The target was the 5'(3')-deoxyribonucleotidase from Sphingobacteriaceae.

Target sequence: MDEVLADTIGKFIALYEKRHNTKITINDFPGQEFHEVLPEAIRHTLREYINEPDFFRDIPVMEGAIPVVQQLHEKYDVYIVSAAMEFKYSMTAKLEWLNEHFPFISWTNIIFCGHKIVDVDIMIDDRVKNFVNFEGRKILFTSPHNLAVCNYQRADSWEEIGKLLL

Starting antibody Fv: VH: EVQLVQSGAEVKKPGSSVKVSCKASGGTSSLAPISWVRQAPGQGLEWMGVINAIYDLTDYAQKFQGRVTITADESTSTAYMELSSLRSEDTAVYYCARGQSQLYFSPFFYWGQGTLVTVSS VL: NFMLTQPHSVSESPGKTVTISCTRSSGKFGRKLVQWYQQRPGSAPTTVIYRGNVRPSGVPDRFSGSIDSSSNSASLTISGLKTEDEADYYCQSYDLSLRVTVFGGGTKLTVL

Every structure and binding effect described here was predicted by computation rather than measured.

## Variant 1: L:Arg51

Glycine in place of L:Arg51 underperformed the starting design, the first baseline, in silico. (H: and L: mark the antibody's heavy and light chains, each numbered sequentially; unprefixed residues are the target's.) This CDR-L2 arginine had formed a salt bridge with Asp156, probably worth more than any repulsion from nearby Arg154. The variant could not be placed reliably on the target, and arginine stayed.

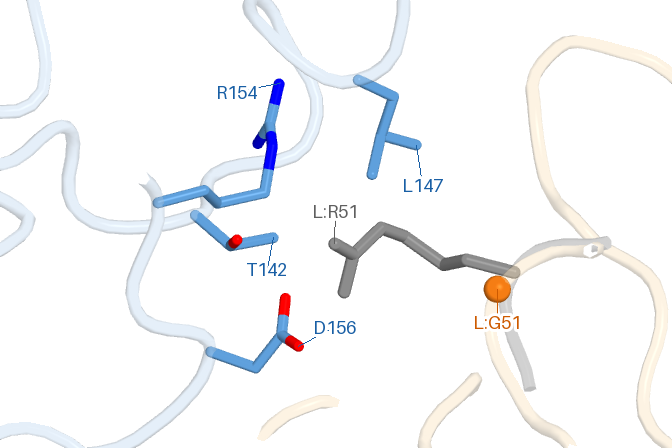
Glycine (orange) in place of L:Arg51 (gray), overlaid on the baseline pose, with target residues including Arg154 and Asp156 in blue. Throughout, dashed lines are the polar contacts of just the one model drawn; the text follows the consensus of the predictions, so the two can differ.

## Variant 2: L:Lys32

Proline in place of L:Lys32 was far superior by the score and became the baseline. The lysine had made no steady contact, and proline only grazed Leu147, while H:Gln102 gained a hydrogen bond to the Glu63 backbone. These contacts hardly explain so large a gain, though proline may have stiffened CDR-L1 in a useful shape.

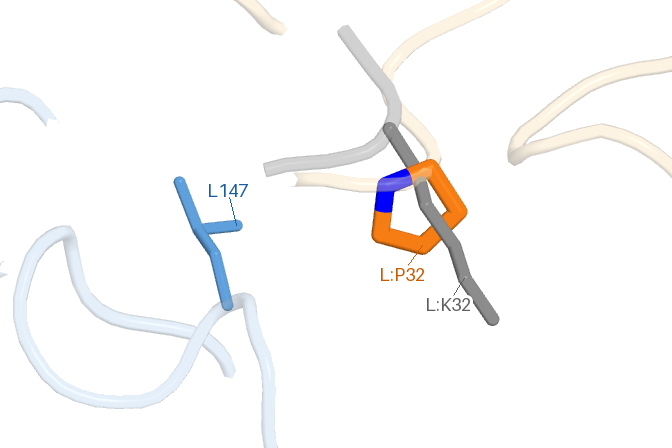
Proline in place of L:Lys32, with Leu147.

## Variant 3: H:Gln100

Glycine in place of H:Gln100 was predicted to destabilize the complex and was dropped. From CDR-H3, the glutamine had hydrogen-bonded to Ser157 and rested against Glu159. Glycine merely brushed Glu63 and Ser157, suggesting that the site needed the reach of a polar side chain.

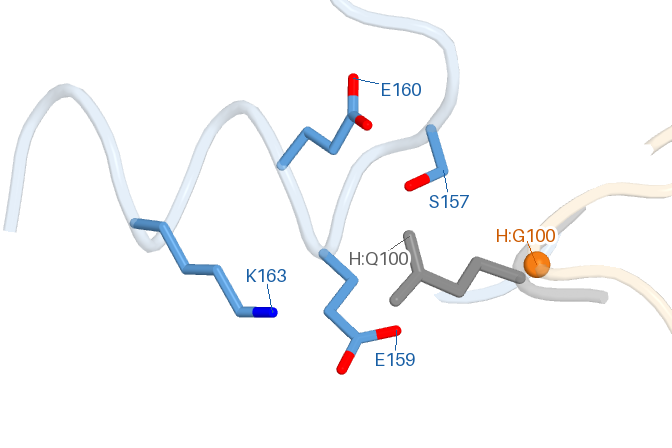
Glycine in place of H:Gln100, with Ser157 and Glu159.

## Variant 4: H:Leu103

With arginine in place of H:Leu103, the design outperformed the baseline in silico and replaced it. The CDR-H3 leucine had lain against Thr142 and Pro144. Arginine formed salt bridges with Glu3 and Asp7, hydrogen-bonded to the backbones of Glu3 and Thr142, and touched Met62; H:Phe105 also gained contact with Thr142. The long, positive side chain apparently reached acidic partners that leucine could not use.

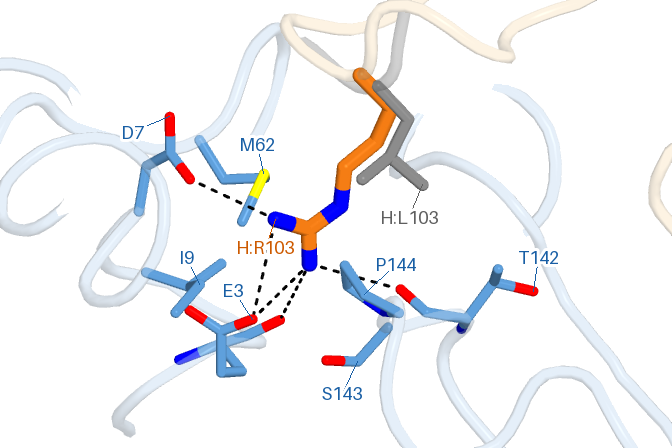
Arginine in place of H:Leu103, with Glu3, Asp7, Met62 and Thr142.

## Variant 5: H:Phe105

Arginine in place of H:Phe105 was far inferior by the score and was discarded. The ring had covered Thr142, Pro144 and Leu147, whereas arginine met only Ile26. Its CDR-H3 neighbors H:Gln100, H:Gln102 and H:Arg103 lost contacts too. The largely nonpolar patch probably suited a ring better than a charge, and that packing may have braced the loop.

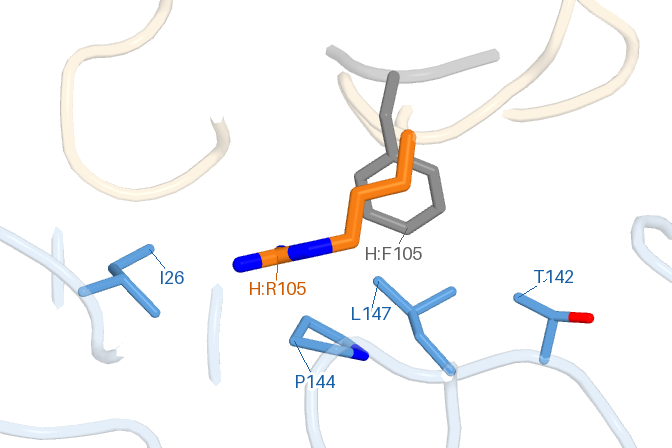
Arginine in place of H:Phe105, with Ile26, Thr142, Pro144 and Leu147.

## Variant 6: H:Gln102

Tyrosine in place of H:Gln102 underperformed in silico, so glutamine remained. Both side chains lay against Met62 and Glu63, and the hydrogen bond to the Val61 backbone survived, but the one to the Glu63 backbone did not. H:Tyr55 and H:Arg103 also lost bonds to the backbones of Lys11 and Glu3, respectively, perhaps displaced by the bulkier ring.

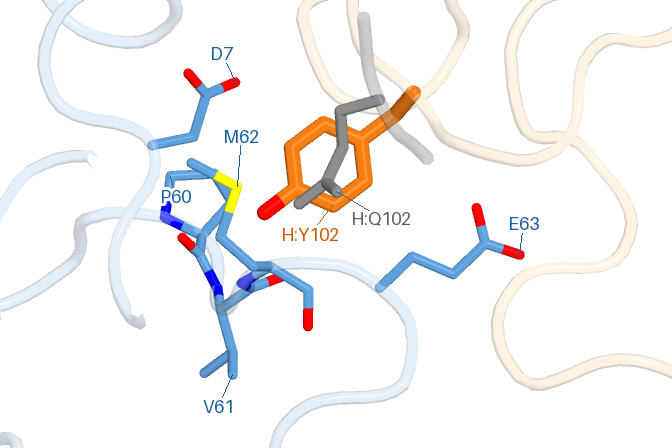
Tyrosine in place of H:Gln102, with Val61, Met62 and Glu63.

## Variant 7: H:Leu57

Proline in place of H:Leu57 was predicted to destabilize the complex greatly and was rejected. Leucine had leaned on Ala14; the variant yielded no dependable binding geometry. Because proline restricts the backbone and lacks an amide hydrogen, it may have distorted CDR-H2.

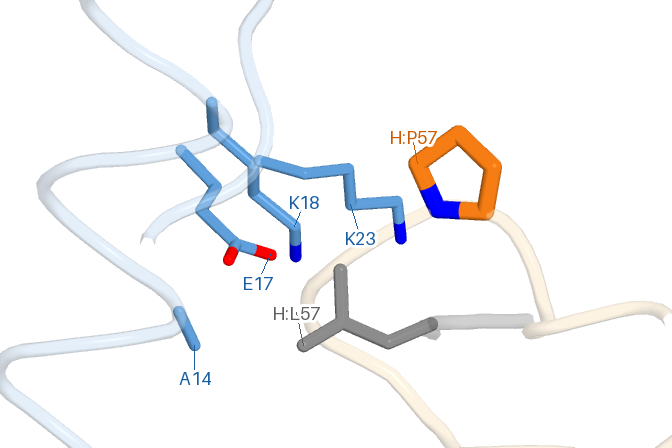
Proline in place of H:Leu57, overlaid on the baseline pose, with Ala14 and Lys23.

## Variant 8: L:Leu96

Aspartate in place of L:Leu96 was level with the baseline by the score and was not adopted. This CDR-L3 position traded contact with Leu147 for contact with Thr25 and a backbone-to-backbone hydrogen bond with Ile26, and its loop neighbors gained packing. Those gains may have been offset by the like charge of nearby Asp28 and by contacts lost at H:Tyr55 and H:Thr58.

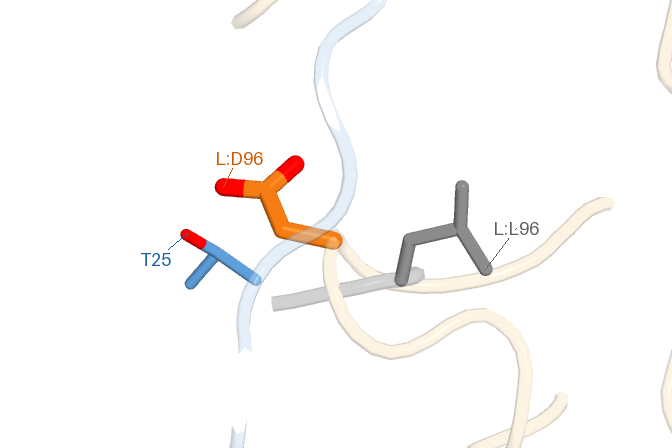
Aspartate in place of L:Leu96, with Thr25 and the baseline antibody overlaid on the new pose.

## Variant 9: H:Tyr55

Asparagine in place of H:Tyr55 underperformed by a wide margin in silico, and tyrosine was retained. This CDR-H2 residue had hydrogen-bonded to Asp7 and the backbones of Asp7 and Lys11, nestling among Gly10, Lys11, Ala14 and Pro60. The variant's placement was uncertain, but asparagine was probably too short to supply that combination.

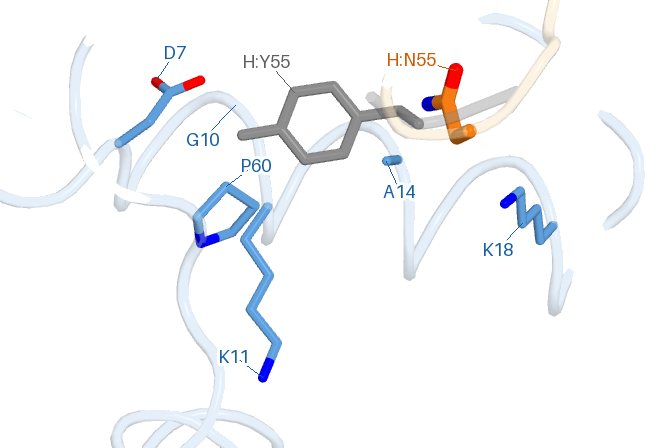
Asparagine in place of H:Tyr55, overlaid on the baseline pose, with Asp7, Lys11 and Pro60.

## Variant 10: L:Arg51

Leucine in place of L:Arg51 was inferior by the score and was set aside. It still touched Arg154 but lacked arginine's salt bridges with Asp156 and Glu160, and new contacts elsewhere did not compensate. Since glycine had also fallen short, positive charge seemed to matter here more than bulk alone.

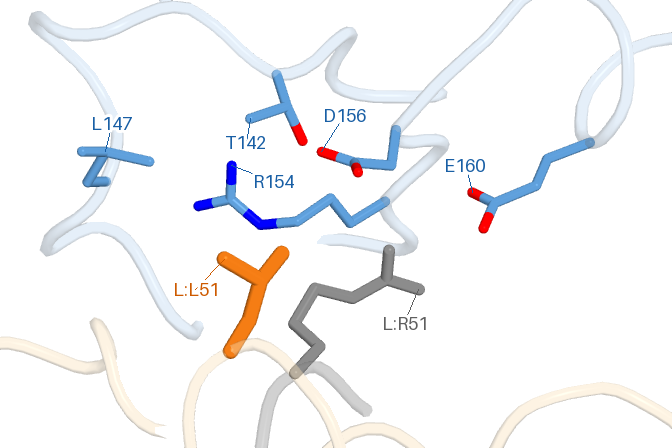
Leucine in place of L:Arg51, with Arg154, Asp156 and Glu160.

## Variant 11: H:Asp59

Tyrosine in place of H:Asp59 left predicted stability about the same, and the baseline stood. A salt bridge with Lys23 gave way to packing against that lysine and a hydrogen bond to Glu17. Even with further hydrogen bonds from H:Thr28 and L:Arg99, the exchange appeared to be an even one.

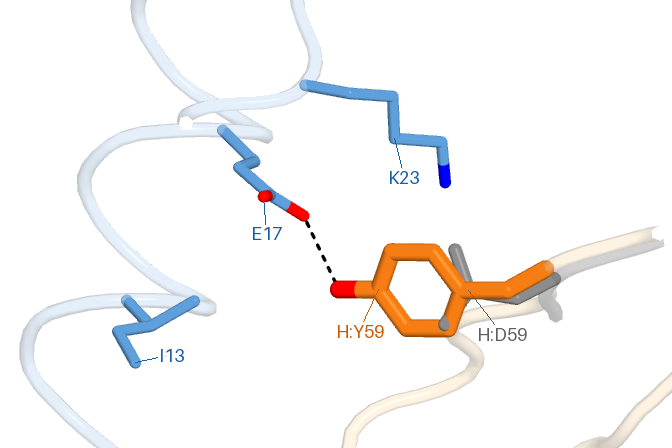
Tyrosine in place of H:Asp59, with Glu17 and Lys23.

## Variant 12: H:Pro33

Valine in place of H:Pro33 was predicted to stabilize the complex and joined the baseline. Neither residue contacted the target consistently, and H:Tyr55 lost its packing against Asp7, so the contacts do not explain the gain. An effect on the shape of CDR-H1 is one possibility.

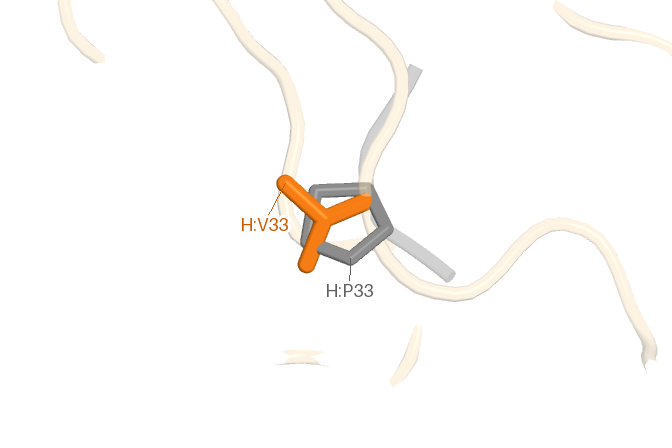
Valine in place of H:Pro33, with no target residue near enough to draw.

## Variant 13: H:Tyr55

With lysine in place of H:Tyr55, the design was far inferior by the score and went no further. No trustworthy pose emerged. Lysine offered length and a charge opposite to that of Asp7, but presumably could not reproduce the flat ring that had rested on Gly10, Lys11, Ala14 and Pro60 while positioning a hydroxyl group.

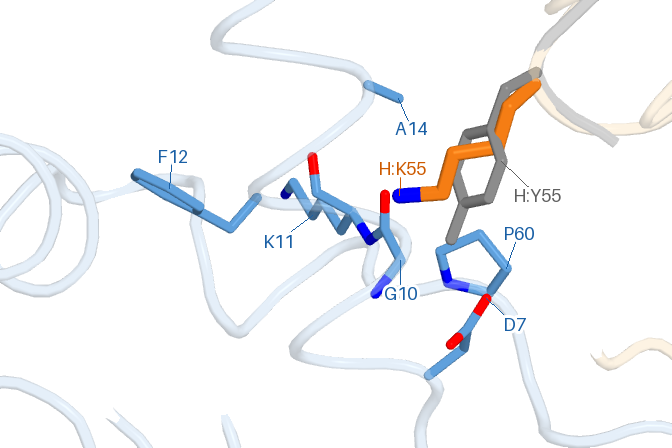
Lysine in place of H:Tyr55, overlaid on the baseline pose, with Asp7, Gly10 and Pro60.

## Variant 14: H:Ser101

Lysine in place of H:Ser101 heavily underperformed in silico and was not kept. Serine had only skimmed Glu63, Asp156 and Ser157. Lysine pressed against Glu63 and bonded to it through its own backbone, but H:Gln100 lost hold of Ser157 and Glu159, and H:Tyr110 lost its hydrogen bond to Glu159. The longer side chain may have pushed them out of position.

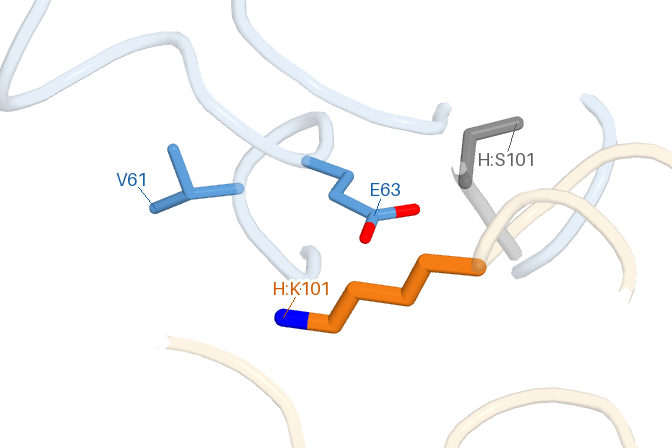
Lysine in place of H:Ser101, with Val61, Glu63 and the baseline antibody overlaid on the new pose.

## Variant 15: H:Leu57

Serine in place of H:Leu57 roughly matched the baseline in silico, and leucine stayed. Packing against Ala14 disappeared, leaving a glancing contact with Lys23. That packing therefore seemed dispensable, which supported a backbone explanation for the earlier proline result.

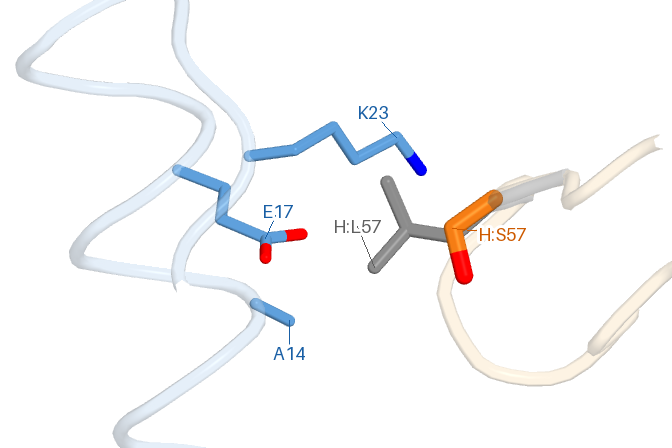
Serine in place of H:Leu57, with Ala14 and Lys23.

## Variant 16: H:Ser30

Tyrosine in place of H:Ser30 was about equal by the score and was not carried forward. Either residue made only faint contact with Glu63, so the added ring apparently found little to engage from this part of CDR-H1.

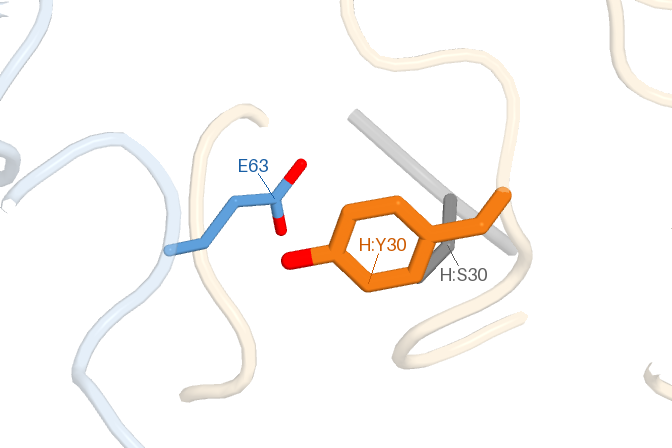
Tyrosine in place of H:Ser30, with Glu63.

## The resulting design

The best design combined proline in place of L:Lys32, arginine in place of H:Leu103 and valine in place of H:Pro33. It far outperformed the start in silico, and its interface was predicted with confidence.

Final sequence: VH: EVQLVQSGAEVKKPGSSVKVSCKASGGTSSLAVISWVRQAPGQGLEWMGVINAIYDLTDYAQKFQGRVTITADESTSTAYMELSSLRSEDTAVYYCARGQSQRYFSPFFYWGQGTLVTVSS VL: NFMLTQPHSVSESPGKTVTISCTRSSGKFGRPLVQWYQQRPGSAPTTVIYRGNVRPSGVPDRFSGSIDSSSNSASLTISGLKTEDEADYYCQSYDLSLRVTVFGGGTKLTVL

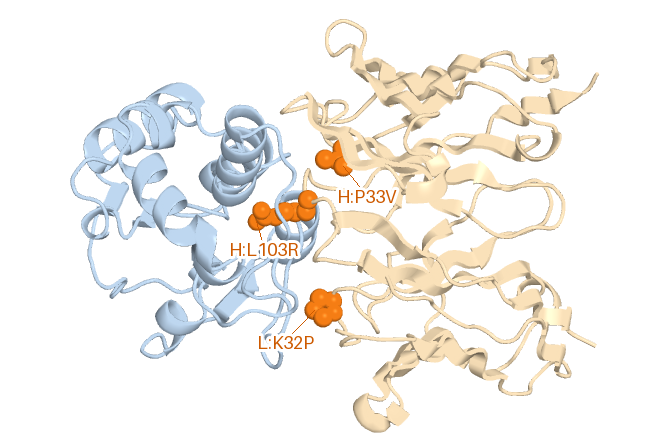
The whole final complex, with the target pale blue, the antibody pale orange and the side chains that differ from the start as orange spheres.

The predictions favored an interface carried mainly by CDR-H2 and CDR-H3. They called for the ring and hydroxyl of H:Tyr55 beside Asp7 and Lys11, the positive charge of H:Arg103 at Glu3 and Asp7, and the nonpolar ring of H:Phe105 on Pro144 and Leu147. H:Gln100 and H:Gln102 were preferred as hydrogen-bonding partners, and L:Arg51 as a countercharge to Asp156. L:Pro32 and H:Val33 were favored despite little or no direct contact.

The predictions argued against replacing H:Tyr55 with asparagine or lysine, putting arginine at H:105, introducing proline at H:57, or removing the charge at L:51. They also preferred a small serine to lysine at H:101, despite the acidic surroundings. Tyrosine at H:30 or H:59, serine at H:57 and aspartate at L:96 were tolerated without predicted benefit.